# Substitutions in a minibinder against a DUF1330 domain-containing protein

The target was a DUF1330 domain-containing protein from Acidimicrobiales. Its binding site was mainly helical, with a hydrophobic center, acidic residues at either end and a strand surface alongside. The 66-residue minibinder approached it with helices 1 and 3 and an N-terminal loop. All structures and outcomes described here were computed, and none was measured.

Target sequence: MTNSNGSGPDLHVEPTRAQIERLLGAGTEGPVTMLNLLRYKDLADYSKCPELAPEATISGREAYESYSLGVLPILAELGAEVLLFGPCHPTLIGPETEAWDDIALIRYPGVDSFISMTTSEDYLAIGGHRNAALADSRLVPTGAVAP

Starting binder: MKKRMSRKEYKAALKLYAKFREELKASGGDSETVERLLEEFISQVPARFRPEFLKLAEFLKRRYLQ

The two are predicted to dock like this:
Amino acid sequence: MTNSNGSGPDLHVEPTRAQIERLLGAGTEGPVTMLNLLRYKDLADYSKCPELAPEATISGREAYESYSLGVLPILAELGAEVLLFGPCHPTLIGPETEAWDDIALIRYPGVDSFISMTTSEDYLAIGGHRNAALADSRLVPTGAVAP
Amino acid sequence: MKKRMSRKEYKAALKLYAKFREELKASGGDSETVERLLEEFISQVPARFRPEFLKLAEFLKRRYLQ
Repeated sequence: MTNSNGSGPDLHVEPTRAQIERLLGAGTEGPVTMLNLLRYKDLADYSKCPELAPEATISGREAYESYSLGVLPILAELGAEVLLFGPCHPTLIGPETEAWDDIALIRYPGVDSFISMTTSEDYLAIGGHRNAALADSRLVPTGAVAP
Repeated sequence: MKKRMSRKEYKAALKLYAKFREELKASGGDSETVERLLEEFISQVPARFRPEFLKLAEFLKRRYLQ
């Protein structure tokens, strides 16, 4: 999937269908740790989900906190664990323009639990806050040692 | 066992968090004030969500103490 306007740098907030199919097709069993690299918008953009917009304009980081309040109980119910959530320091090796605000490492019991969460009614009710929050992101599945 | 928040509970949590966030910004990073504000926030969260919100509270504490 190309970026939304085709003329600027590629920005990635949601997976493409091909990326989801590749994840499912790998047949990975057992726990998966999802690496999140997050870059926030200065101001959250609720244009794609206006029903979630707060009365006052908030920052992208603040919108991500709203998402976090909603998703943490969902993660706990499915047995996922937040292994790390914290600020990123400047990128040491990479393109000069690369900057990430926060990193999160979340271990899911399996790929199927991650997919089930992201397609669930409870998650879809609050997932728009994440979209409103992020200017760019990476979500990388990694191998994990069993808990 | 269900740990999900209802829409009503979530809206209440967002309002509570928004007030708490503004108070943290106004605290100037004073550690005693930040700790008190976090305790007040957590005490108002429904008990069944408290373990999850304690994790978030620790992250928020570090952000506002810097």

Each mutant was built from, and compared with, the best design up to that point, the incumbent. All substitutions were in the binder, and residues of the target are identified as such.

## 1. K2->R + K3->L + E52->S

In the loop, K2 grazed target E77, and K3 grazed target P73 and E77. E52 in helix 3 lay against target L72, P73 and A76. With these substitutions, the binder ended up with better predicted binding, and all three were kept.

R2 remained peripheral, while L3 packed against target E77. S52 still touched target L72 and P73 and hydrogen-bonded to the L72 backbone. A small, neutral side chain may have suited this nonpolar patch better than a carboxylate, although its contribution was not isolated.

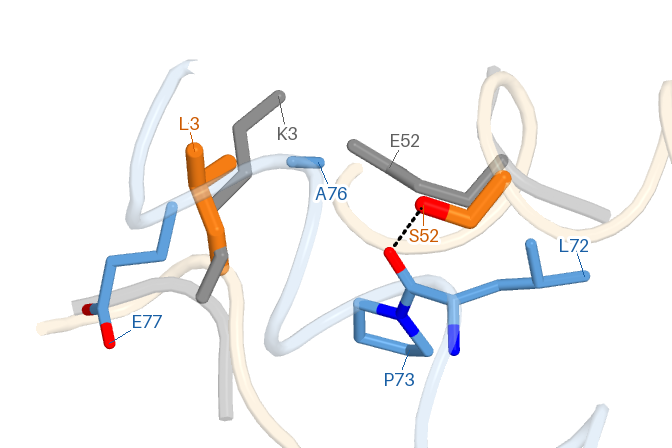
E52->S and K3->L with target L72, P73, A76 and E77; old side chains are gray, new ones orange and target residues blue. In every panel, a dashed line is a polar contact in that particular model; the text follows the consensus of the predictions, so the two can differ.

## 2. R4->K + K25->L + F53->V

R4 in the loop touched target I74 and formed salt bridges with target E77 and D122. K25 in helix 1 paired with target E62, and F53 in helix 3 contacted target L69 and P73. The substitutions undermined the modelled interaction.

K4 kept the salt bridge to target D122 but exchanged the other for a backbone hydrogen bond. L25 lost contact, and V53 only brushed target L69. Reduced charge pairing was a plausible cause, though R21 gained a bridge to target E65.

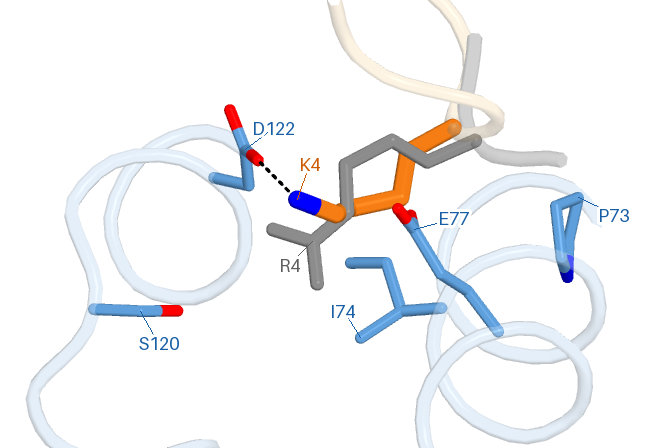
R4->K with target P73, I74, E77, S120 and D122.

## 3. Y10->T + L56->K + L60->K

Y10 in helix 1 rested against target L69, G70, I126 and H129, hydrogen-bonding to H129 and the backbone of target S66. In helix 3, L56 touched target L69 and L60 touched target E65. Predicted affinity stood far below the incumbent's.

The mutant could not be placed reliably on the target. Threonine lacks tyrosine's reach and the lysines put charge on a hydrophobic face, so either change could have been responsible.

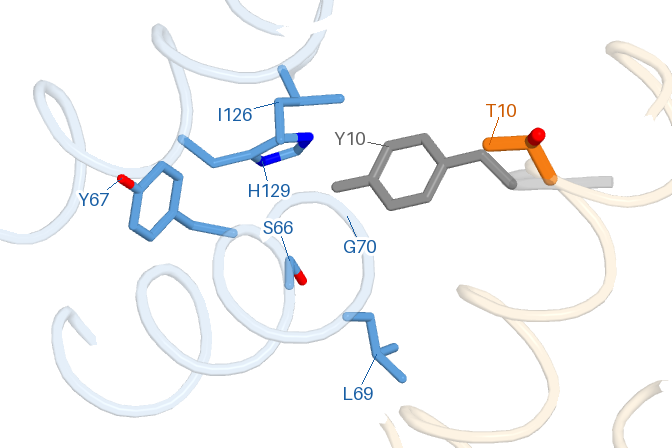
Y10->T, overlaid on the incumbent's pose, with target S66, Y67, L69, G70, I126 and H129.

## 4. M1->Q + R4->V + K55->M

M1 grazed target E77, R4 held its salt bridges to target E77 and D122, and K55 in helix 3 just reached target V82. The mutant's computed grip on the target loosened.

The binder shifted, leaving Q1 and V4 without stable contacts, while M55 packed against target L72, V82 and F85. Y10 lost its hydrogen bond to target S66 and its contacts with target L69 and G70. That displacement may have outweighed the new packing.

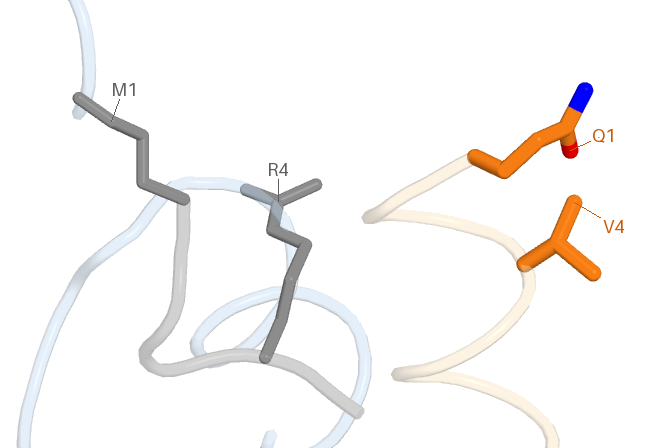
R4->V and M1->Q, with the old binder overlaid on the new pose and no target residue near enough to draw.

## 5. M1->Q + R21->S + F59->M

M1 lightly touched target E77, R21 in helix 1 formed a salt bridge with target E62, and F59 in helix 3 lay on target F85. The combination was predicted to be affinity-reducing.

M59 preserved the contact with target F85, but Q1 and S21 made none, and R63 lost its bridge to target D102. Serine, short and uncharged, probably could not replace arginine at this acidic end of the site.

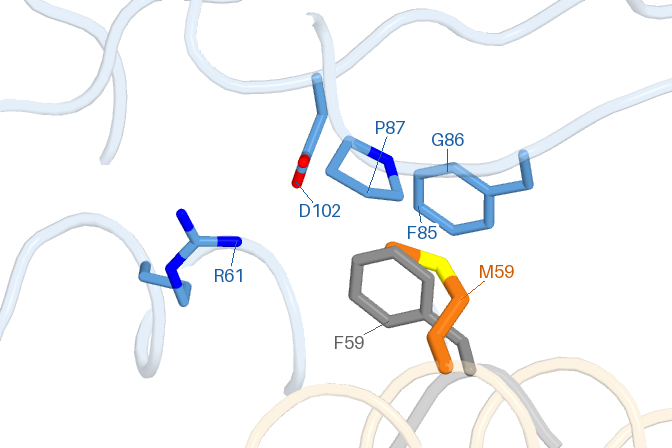
F59->M with target R61, F85, G86, P87 and D102.

## 6. F49->Y + L56->K + R62->Q

All three positions lay in helix 3. F49 grazed target P73, L56 touched target L69, and R62 hydrogen-bonded to the backbone of target F85. The binder ended up with far worse predicted binding.

Y49 and Q62 were out of contact. K56 reached target E65, S68 and L69, but Y17, F53 and L60 each lost an interaction. As in mutant 3, a charge beside the hydrophobic center was a likely contributor.

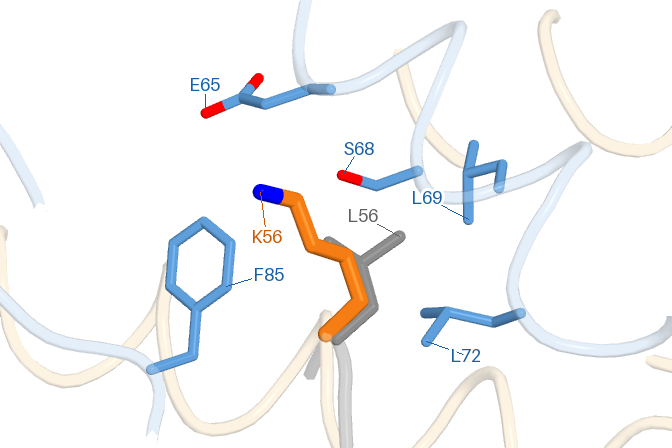
L56->K with target E65, S68, L69, L72 and F85.

## 7. R4->V + K55->Q + F59->W

R4 contacted target I74, E77 and D122, K55 brushed target V82, and F59 lay on target F85. These substitutions reinforced the modelled interaction and were carried forward.

V4 touched the same three residues without salt bridges, while R2 now paired with target E77. Q55 stayed peripheral. W59 spanned target L72, V82 and F85, suggesting that the larger ring covered this hydrophobic patch more fully. R4->V had also appeared in the unsuccessful mutant 4, so its effect probably depended on the accompanying changes.

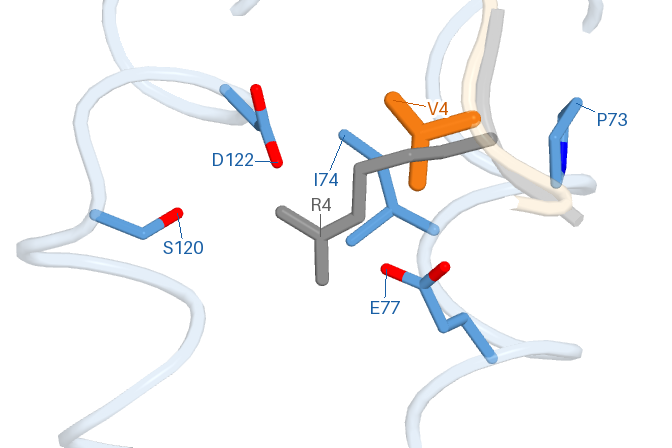
R4->V with target P73, I74, E77, S120 and D122.

## 8. R21->T + K25->H + W59->Y

R21 and K25 both formed salt bridges with target E62, and W59 covered target L72, V82 and F85. Computed affinity fell far below that of the incumbent.

Neither T21 nor H25 held onto the target. Y59 left target L72 and V82, lay against target F85, G86 and D102, and hydrogen-bonded to target R61 and D102. These new bonds apparently could not offset the lost charge pairs and hydrophobic coverage.

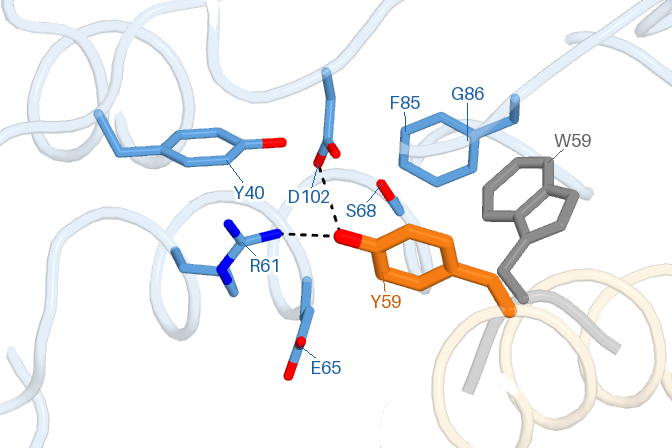
W59->Y with target Y40, R61, E65, S68, F85, G86 and D102.

## 9. A13->F + R21->K + F41->Q

A13 in helix 1 and F41 in helix 2 each skimmed target L69, while R21 paired with target E62. The mutant's predicted grip loosened greatly.

F13 packed against target L69, K21 bridged target E62 and E65, and Q41 made no contact. F53 lost its hold on target L69. These contacts did not explain so large a decline. Crowding by F13 or disturbance of the binder's core by Q41 were possibilities.

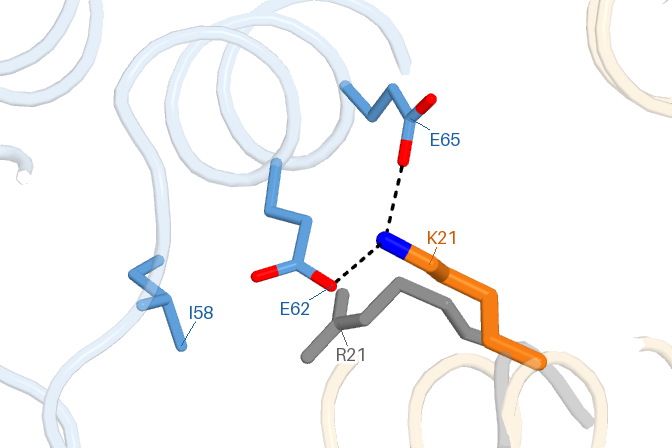
R21->K with target I58, E62 and E65.

## 10. Y17->L + K25->R

In helix 1, Y17 touched target E65 and L69 and hydrogen-bonded to E65, while K25 paired with target E62. The pair was predicted to be affinity-enhancing, and both substitutions were retained.

L17 kept the packing without the hydrogen bond, R25 kept the salt bridge, and A13 settled against target L69. Leucine may have let the helix sit more snugly, or arginine's broader charged group may have engaged the carboxylate better.

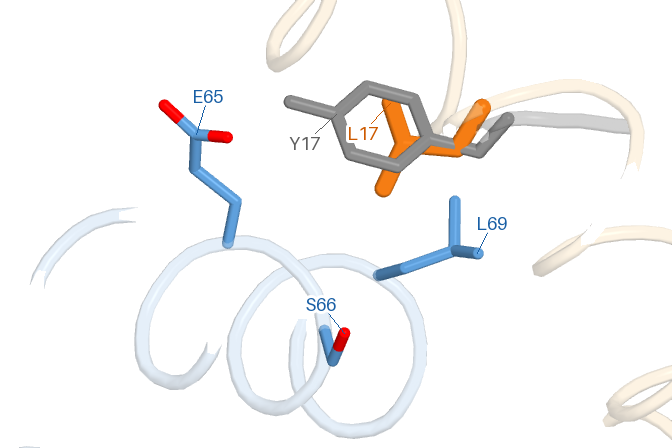
Y17->L with target E65, S66 and L69.

## 11. A13->D + L17->V + F53->L

A13, L17 and F53 all contacted target L69, and L17 also reached target E65. The binder ended up with weaker modelled binding.

L53 maintained its contact, but D13 and V17 only grazed target L69. Aspartate was probably a poor neighbor for that leucine, and valine seemed too short at position 17.

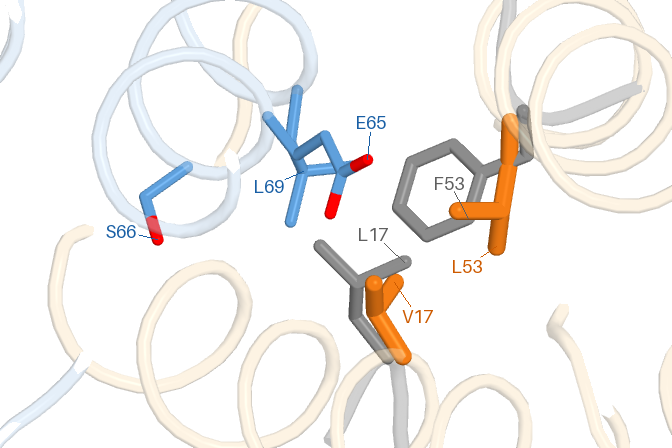
L17->V and F53->L with target E65, S66 and L69.

## 12. R21->N + S52->Q

R21 lay against target E62 and formed a salt bridge with target E65. S52 touched target L72 and P73. The substitutions severely undermined the predicted interaction.

No dependable binding orientation emerged. Asparagine removed the charge at position 21, as serine and threonine had, and glutamine may have crowded position 52. The two effects could not be separated.

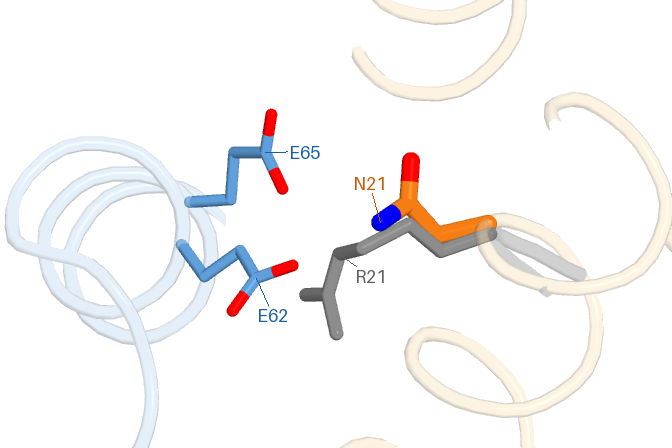
R21->N, overlaid on the incumbent's pose, with target E62 and E65.

## 13. L14->R + L56->I + R63->G

L14 in helix 1 touched target S66 and L69, and L56 touched target L69. R63 in helix 3 paired with target D102, despite lying against the like-charged target R61. Predicted affinity stood below the incumbent's.

R14 hydrogen-bonded to target S66, I56 contacted target S68, L69 and L72, and G63 touched nothing. Neither position 14 nor L17 still packed against target L69. Thinner coverage there probably contributed, and glycine may also have weakened the helix.

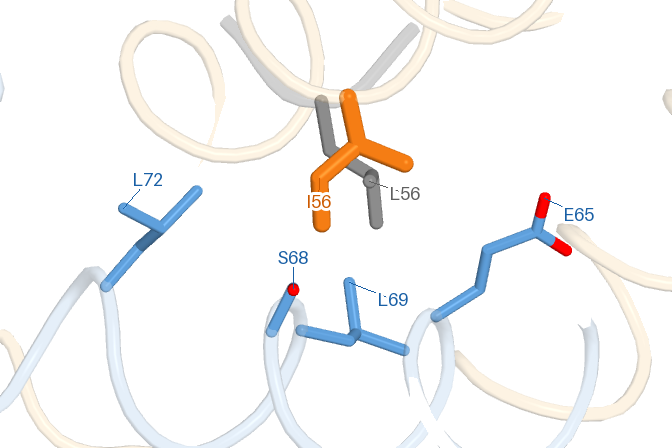
L56->I with target E65, S68, L69 and L72.

## 14. V4->M + L56->V + R63->P

V4 contacted target I74, E77 and D122, L56 touched target L69, and R63 lay by target R61 and D102. The mutant's computed grip loosened sharply.

M4 added target P73 and V56 added target S68, while P63 made no contact. A13 and L17 came away from target L69, and S52 from target L72. Proline and the β-branched valine both disfavor helices and may have unsettled helix 3.

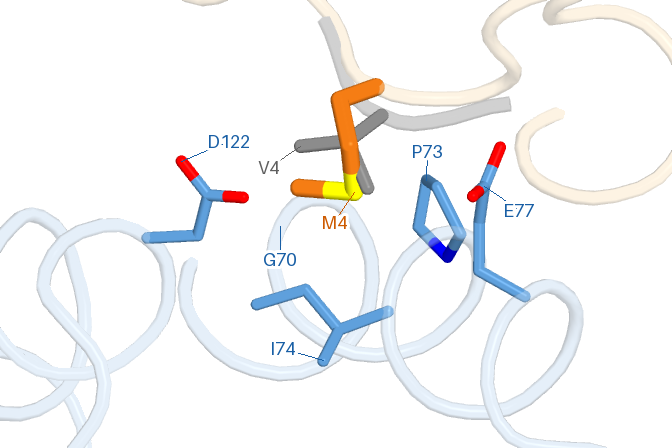
V4->M with target G70, P73, I74, E77 and D122.

## 15. F53->V

F53 in helix 3 rested on target L69. The substitution was predicted to be affinity-enhancing and was kept.

V53 retained that contact, and L56 gained one with target E65. The smaller side chain may have let helix 3 settle closer. Because valine helped on its own here, the declines with V53 in mutant 2 and L53 in mutant 11 probably reflected the other substitutions or the different backgrounds.

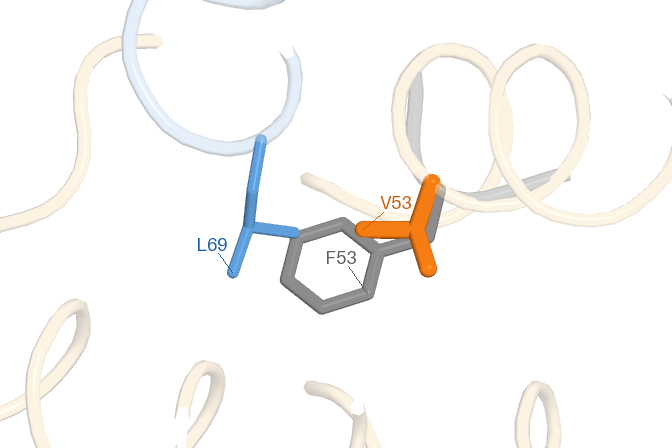
F53->V with target L69.

## 16. L38->I

L38 in helix 2 had no persistent contact with the target. Predicted binding ended up about as strong as before, and the incumbent was unchanged.

I38 also stayed off the interface. M5 and F49 gained contact with target P73, while L56 lost target E65. A conservative exchange away from the site apparently mattered little.

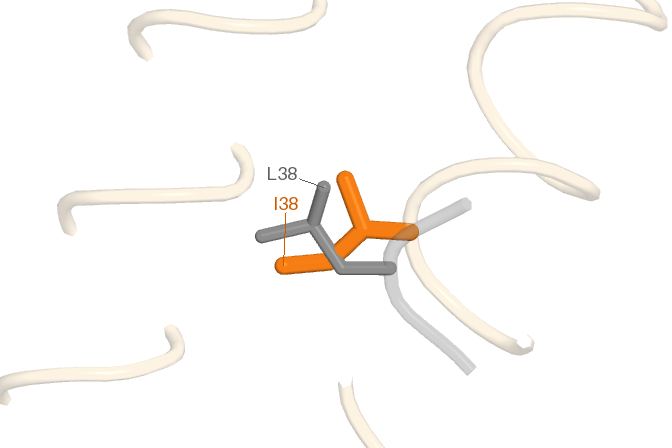
L38->I, with no target residue near enough to draw.

## Final design and target preferences

Mutant 15 was the best overall, with a confidently modelled interface and far better predicted binding than the starting binder. It carried K2->R + K3->L + R4->V + Y17->L + K25->R + E52->S + F53->V + K55->Q + F59->W.

Final binder: MRLVMSRKEYKAALKLLAKFREELRASGGDSETVERLLEEFISQVPARFRPSVLQLAEWLKRRYLQ

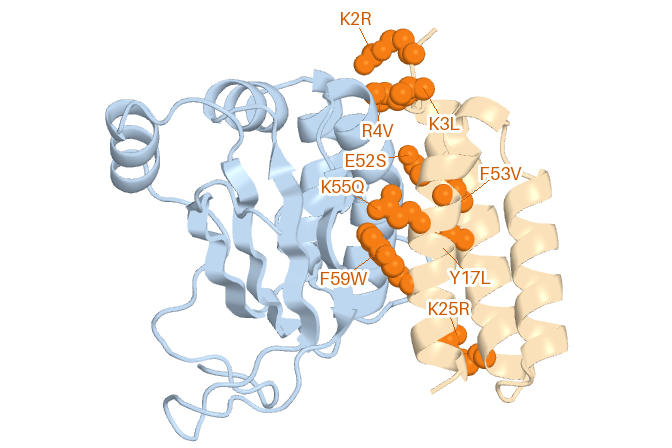
The final complex, with the target in pale blue, the binder in pale orange and side chains that differ from the start as orange spheres.

The predictions favored a close nonpolar fit around target L69, supplied by binder A13, L14, L17, V53 and L56. Beside this center, they favored the tyrosine at position 10, hydrogen-bonded to target S66 and H129, a small residue at 52 against target L72 and P73, and a large aromatic at 59 across target L72, V82 and F85. Positive charge suited the ends, with R21 and R25 facing target E62 and E65, and R2 facing target E77 and D122 next to the nonpolar L3 and V4.

The models disfavored designs with charge at binder positions 13, 14 or 56, short neutral residues at 21, loss of charge at 25, or glycine or proline at 63. Most of these preferences were inferred from combined substitutions, and F53->V was the only predicted gain isolated to one position.